# Designing a minibinder against a Yersinia ArdB protein

The target is an antirestriction ArdB family protein from Yersinia, or possibly one domain of it. The binding site is mostly helical, with contributions from a strand and loops.

Target sequence: MTNLANNIQTASTVTAIKVPNYQRMDIFPLLFGARHIKGEALIYGHMRKFCTAYNGGHWVIFRLSNGGAYLRPDMETARMGVTSNYFDAEISGDAAGIIVTLYALNVLMWEASGNDNEVLLQRLTNNYDWLKDYASEHSERGFIYRAID

Starting binder, 69 residues: SEDAEVLVYVRDRRGRYWAVRVPRRFAEVTADLLRRHPGSARDLGPIAREVEPEDVEDPDRNVYISERV

Computed backbone of the complex, before any changes:
């Protein structure tokens, strides 16, 4: 560390802001491009797969200052299980939202790659990396990274 | 040729090794996807198979592309 400004800038470079409900339809194409209907369904599908207590509800969208976005379920906590990673933990709804958004992005990245859709693949990859950068500073980063292996 | 198949090897976070068979033209993008999310290998269906460490060309690398012979 060479000075305080560099440390402050690095430690606080990514913030999240709640997106108002009237702007939701602008964010889904930003996050998932032309595949946003499937992207949204993948988020909910992974939440159902990973959390047996999840039974629907309203999801809140967050925009990241670095350009990313993610969805958060309306749950204070979620018992999340990713059996293939031997992950099983009680985590916040915020962390759960980050996890399932990353999984949805990853599925669509494989799909875009298989279709040779380079523009969509770049958008999805940017969003994946931006969300992972935000997650790296999250208080639950250890749980998030264990879940997405 | 670019359609000739190659193998992309990946070690997941649990220490399991996978070989993913793709046409050469997809090898670099496949490796990039596996570097980002190594667990993807488990979900690739018939193009991915779990392999033993002794069958891996370089077991110390997390992701790499190997030519098929």

All structures and outcomes here are computed rather than measured, so real binding may differ.

The binder's first helix lies across target Met109 and Trp110, and the following loop and second helix extend the interface. Each trial makes one substitution in the binder and is compared with the working design, the best so far.

## Trial 1

Q: Is R36H expected to be affinity-enhancing or affinity-reducing?

A: Expected to be strongly reducing. Binder Arg36, in the first helix, rests against target Thr125 and Tyr128, forms a salt bridge with Asp129 and hydrogen-bonds through backbone to Lys132. With histidine, no reliable bound arrangement emerges. Shorter and mostly uncharged, it probably cannot replace arginine's reach or charge. Arg36 stays.

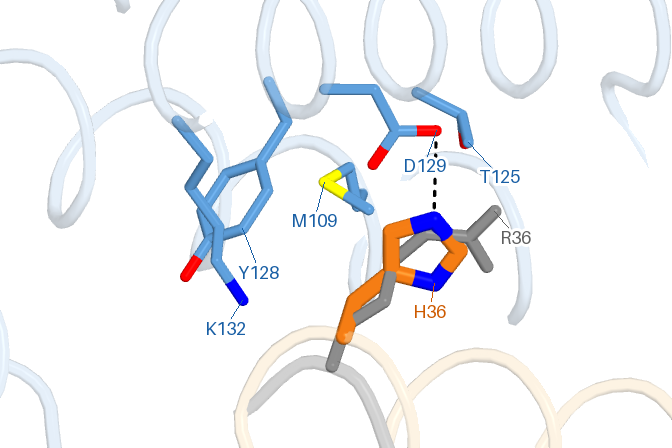
R36H near target Thr125, Tyr128, Asp129 and Lys132, with the old side chain in gray, the new one in orange and target residues in blue. The close-ups each come from a single predicted structure, whose polar contacts are dashed; the text counts only contacts that most of the models share.

## Trial 2

Q: Would P38H be a step backward for this binder?

A: Yes, predicted binding worsens sharply. Binder Pro38, in the second helix, only grazes target Asp149, yet the variant cannot be placed with confidence. So light a contact does not explain the loss, though proline's rigidity may help shape the neighboring loop. Pro38 is kept.

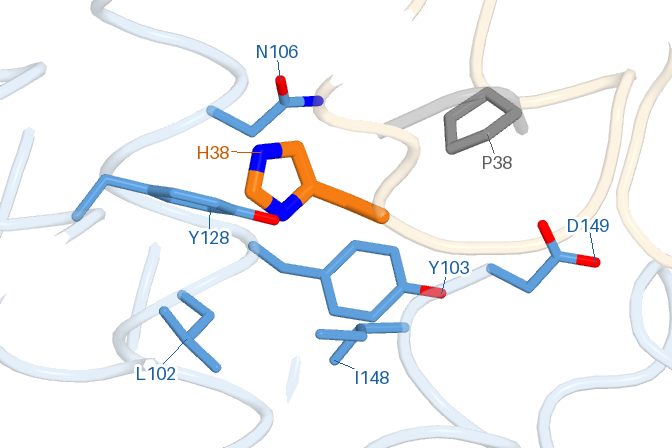
P38H overlaid on the working design's pose, near target Tyr103, Ile148 and Asp149.

## Trial 3

Q: Is H37I likely to hurt the interaction with the target?

A: Yes, it is predicted to hurt badly. From the loop between the helices, binder His37 nestles against target Tyr103, Asn106 and Ile148, hydrogen-bonding to Tyr128 and the Ile148 backbone. Isoleucine yields no dependable complex. It branches right beside the backbone, a shape that may fit poorly where a flat ring sat. The working design is unchanged.

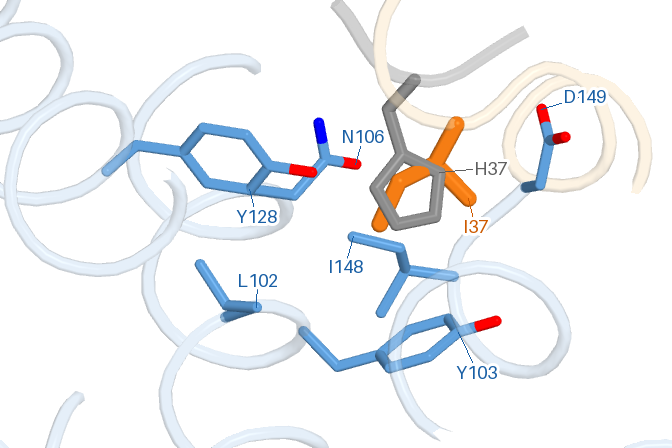
H37I among target Tyr103, Asn106, Tyr128 and Ile148.

## Trial 4

Q: Does L34Q make a better, worse or equivalent binder?

A: A much worse binder, by prediction. Binder Leu34, in the first helix, lies against target Trp110, and with glutamine the binding mode becomes uncertain. A polar amide is probably a poor replacement for leucine's compact, nonpolar contact with the indole ring. Leu34 remains.

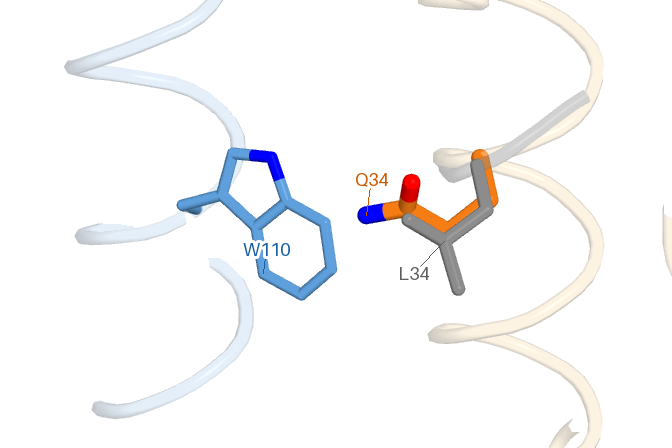
L34Q overlaid on the working design's pose, beside target Trp110.

## Trial 5

Q: Suppose L34Y were introduced. What would happen to binding?

A: It is predicted to weaken greatly. Binder Leu34's contact with target Trp110 again gives way to an uncertain placement. Tyrosine offers plenty of packing surface but may be too bulky. Together with the glutamine result, this suggests that both size and nonpolar character matter, and leucine stays.

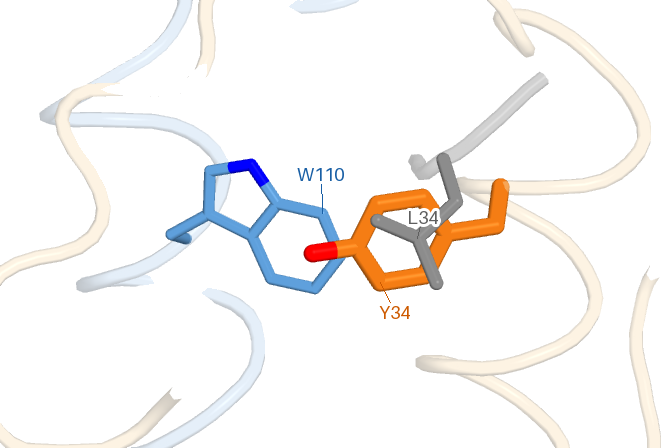
L34Y beside target Trp110.

## Trial 6

Q: How is binding affected by H37N?

A: Hardly at all, in the prediction. Binder Asn37 keeps the hydrogen bond to the target's Ile148 backbone but gives up histidine's packing and its bond to Tyr128. Backbone-mediated hydrogen bonds from binder Arg13 and Arg42 to target Asp149, and from binder Arg16 to target Ser84, also disappear. The contacts do not explain why these losses cost so little. His37 stays in the working design.

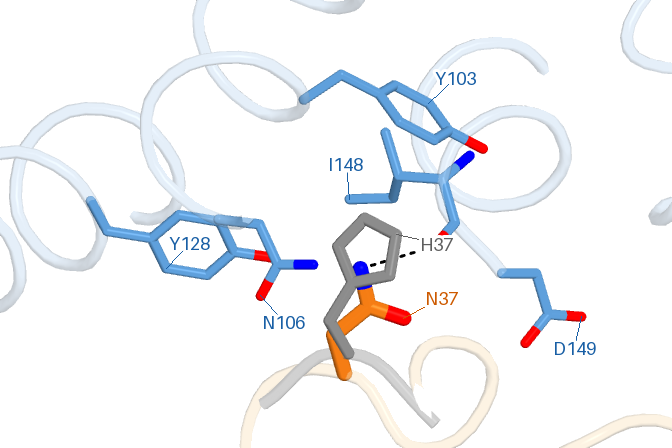
H37N among target Tyr103, Asn106, Tyr128 and Ile148.

## Trial 7

Q: Is H37F expected to raise or lower affinity?

A: Expected to raise it. Binder Phe37 cannot make histidine's hydrogen bonds, but it retains the packing with target Tyr103, Asn106 and Ile148 and extends it to Tyr128 and Asp149. Binder Arg42 loses its bond to the Asp149 backbone. The larger flat ring seems to fill this tyrosine-lined pocket well enough to outweigh the lost bonds. H37F joins the working design.

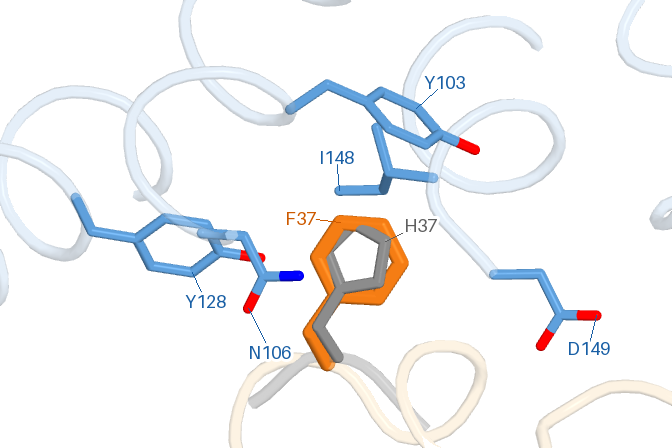
H37F among target Tyr103, Asn106, Tyr128, Ile148 and Asp149.

## Trial 8

Q: Would V29A set this binder back?

A: Yes, predicted binding falls steeply. Binder Val29, in the first helix, only brushes target Ser113 and Leu121, and alanine brushes Ser113 alone. Farther along, binder Phe37 picks up target Met109, while binder Arg36 loses its contacts with target Thr125 and Tyr128. Valine may act as a spacer that sets how the helix sits, and it is retained.

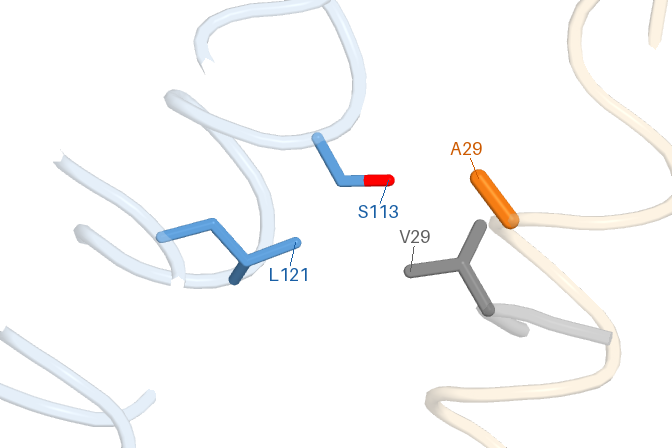
V29A near target Ser113 and Leu121.

## Trial 9

Q: Is L33F likely to harm the interaction?

A: Yes, severe harm is predicted. Binder Leu33, in the first helix, fits against target Met109 and Trp110, whereas the phenylalanine variant finds no convincing position on the target. A broad, rigid ring probably crowds this part of the interface. Leu33 is kept.

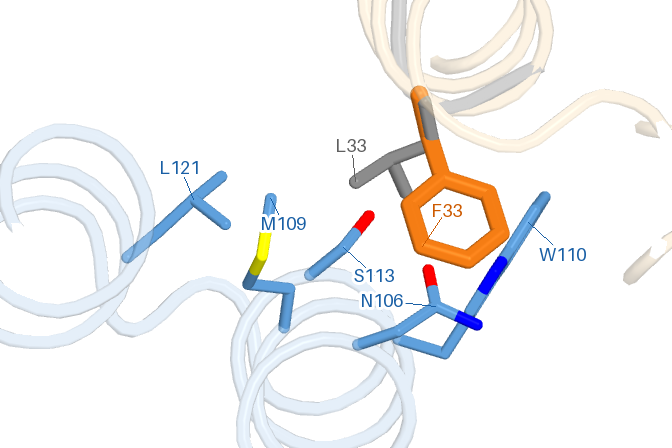
L33F overlaid on the working design's pose, near target Met109, Trp110 and Ser113.

## Trial 10

Q: Evaluate R13K: better binder, worse binder, or equivalent?

A: A worse binder, as modelled. Binder Arg13, in a loop, leans on target Asp149 and makes a backbone hydrogen bond with it. Lysine trades these for a salt bridge. Elsewhere, binder Phe26, Val29 and Phe37 gain packing with target Gly114, Ser113 and Met109 respectively, while binder Arg36 lets go of target Thr125 and Tyr128. The lost backbone bond and this apparent shift may outweigh the charge pairing. Arg13 stays.

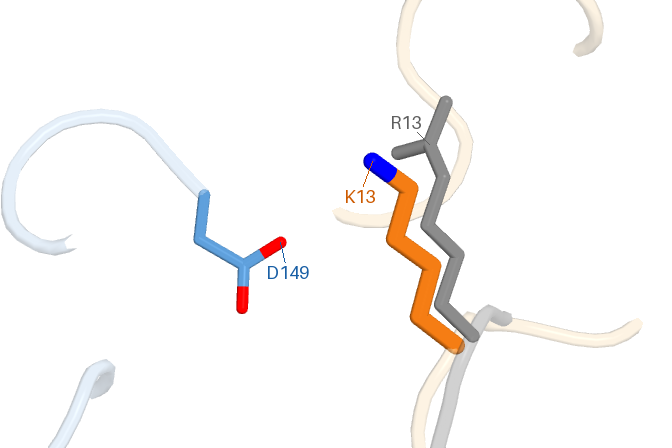
R13K beside target Asp149, with the earlier binder overlaid on the variant's pose.

## Trial 11

Q: What would happen to binding if F26V were introduced?

A: Little change is predicted. Binder Phe26, in the first helix, rests against target Asp116, while valine makes no lasting contact with the target. A nonpolar ring beside a carboxylate presumably contributes little, so there is little to lose. The substitution is not adopted.

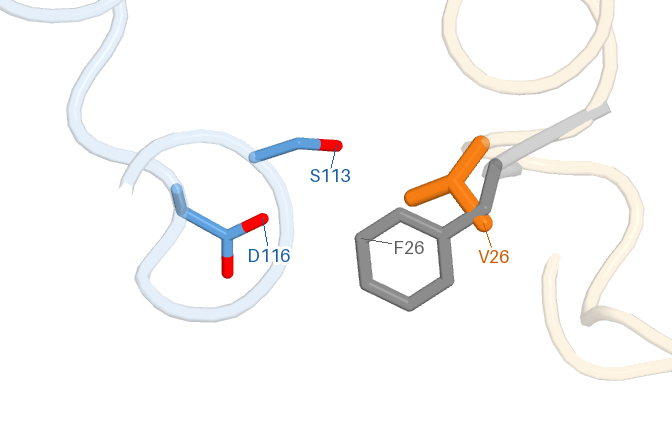
F26V near target Ser113 and Asp116.

## Trial 12

Q: How does F26K affect binding?

A: Positively, according to the prediction. Where phenylalanine merely lay against target Asp116, binder Lys26 forms a salt bridge with it and hydrogen-bonds to both the side chain and backbone of target Ser113. A flexible, positive side chain appears to suit this polar, acidic patch better than either nonpolar residue. F26K is carried forward alongside H37F.

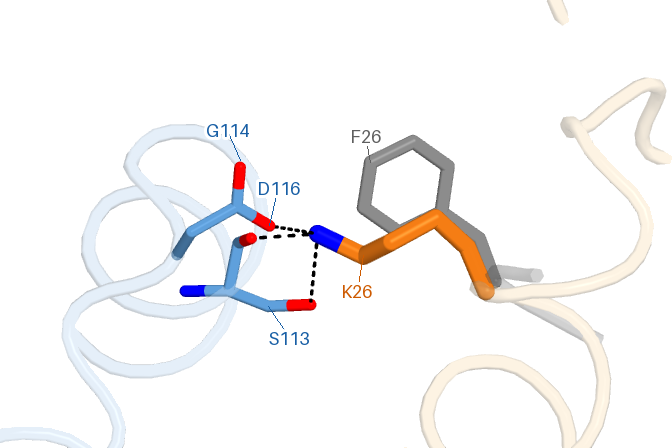
F26K near target Ser113, Gly114 and Asp116.

## Trial 13

Q: Is R13A expected to enhance or reduce affinity?

A: Expected to do neither. In the current working design, binder Arg13 also forms a salt bridge with target Asp149. Alanine loses that bridge but preserves the packing and backbone hydrogen bond, both of which lysine gave up. This suggests that the loop's placement matters more than its charge. The working design keeps Arg13.

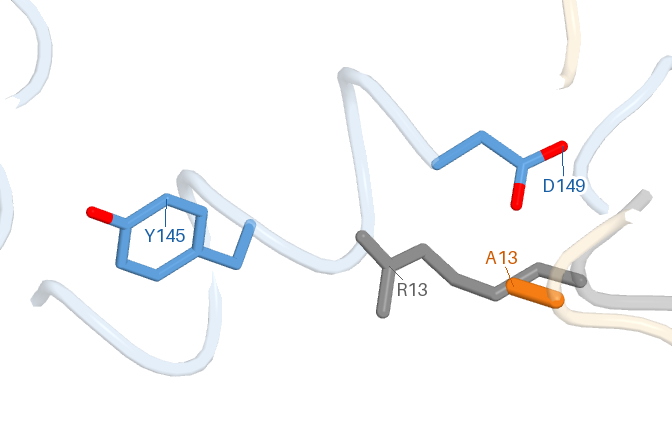
R13A near target Tyr145 and Asp149.

## Trial 14

Q: Would L33Q be a step backward?

A: No, in predicted binding it is more like standing still. Like leucine, binder Gln33 sits against target Met109 and Trp110, and it adds hydrogen bonds to Ser113 and the Met109 backbone. Binder Lys26 gains a bond to the target's Gly114 backbone, while binder Arg13 loses its salt bridge to target Asp149. Glutamine seems slim enough to fit where phenylalanine did not, and its new bonds may just repay the cost of burying an amide. Leu33 remains.

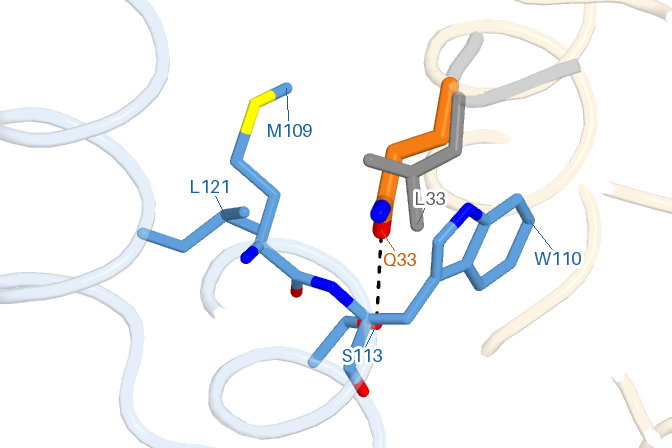
L33Q near target Met109, Trp110 and Ser113.

## Trial 15

Q: Is R25N likely to hurt the interaction with the target?

A: Yes, a large loss is predicted. Binder Arg25, in the first helix, joins Lys26 in forming a salt bridge with target Asp116. Asparagine, short and neutral, holds no consistent contact with the target. Lys26 alone apparently cannot make up for the missing arginine, so Arg25 stays.

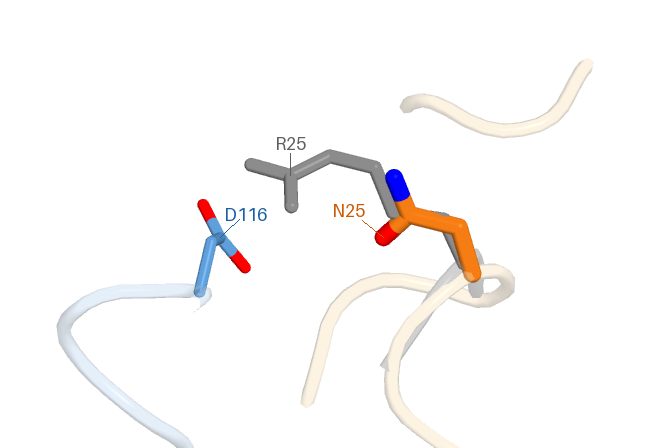
R25N near target Asp116.

## Trial 16

Q: Is the F37Q variant a better, worse or equivalent binder?

A: Roughly equivalent, as computed. Binder Gln37 still touches target Asn106 and Ile148, loses the ring's packing with Tyr103 and Tyr128, and hydrogen-bonds to Tyr128 instead. Binder Ser40 loses its bond to target Asn106. The polar contact may compensate for the reduced packing, suggesting that this pocket accepts a flat amide as well as a ring. Phe37 is retained.

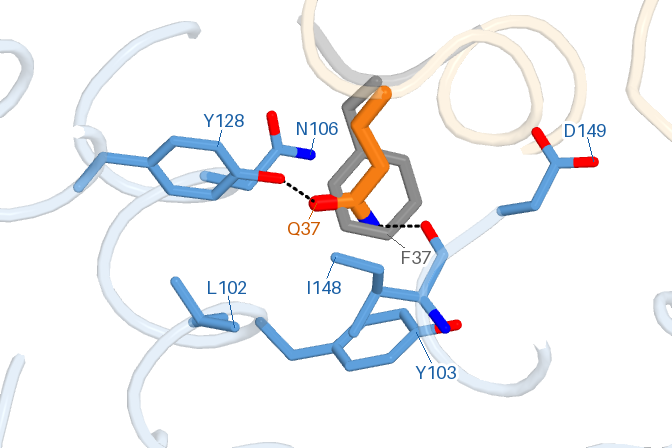
F37Q among target Tyr103, Asn106, Tyr128 and Ile148.

## The final design

The best design carries F26K/H37F. It is predicted to bind far better than the starting design, and its interface is modelled with confidence.

Final sequence: SEDAEVLVYVRDRRGRYWAVRVPRRKAEVTADLLRRFPGSARDLGPIAREVEPEDVEDPDRNVYISERV

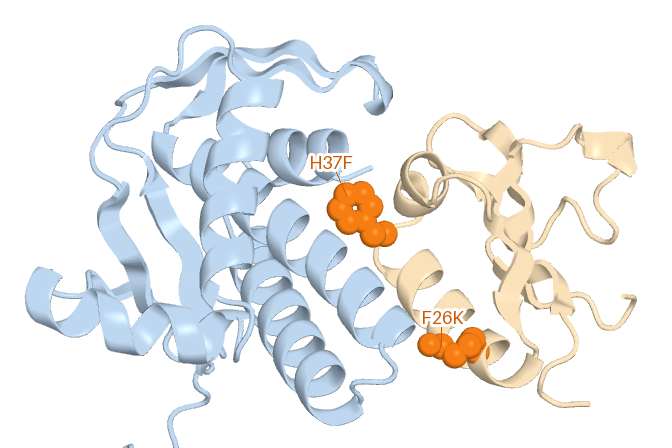
The whole final complex, with the target in pale blue, the binder in pale orange and the side chains changed by F26K/H37F as orange spheres.

## What this target wants from a binder

The predictions favor a closely fitted center around target Met109 and Trp110. Binder position 34 prefers leucine to glutamine or tyrosine, while position 33 takes leucine or glutamine but not bulky phenylalanine. Binder Thr30, Ser40 and Leu44 also contact Trp110, though they are untested, as are Arg14, Arg16 and Arg42 near target Ser84 to Tyr86.

On the flanks, they favor long, positive side chains: binder Arg25 and Lys26 at target Asp116, and binder Arg36 at target Asp129. Avoid short, neutral replacements at positions 25 and 36, while a nonpolar residue at 26 misses the available polar contacts.

Binder position 37, facing target Tyr103, Asn106, Tyr128 and Ile148, is predicted to do best with phenylalanine or glutamine. Histidine and asparagine are workable, but branched isoleucine is one to avoid. At binder position 13, backbone contact with target Asp149 appears to count for more than charge, with arginine or alanine preferred to lysine.

Finally, the predictions favor keeping binder Val29 and Pro38. They make only faint contact with the target, yet the substitution tried at each greatly weakens predicted binding.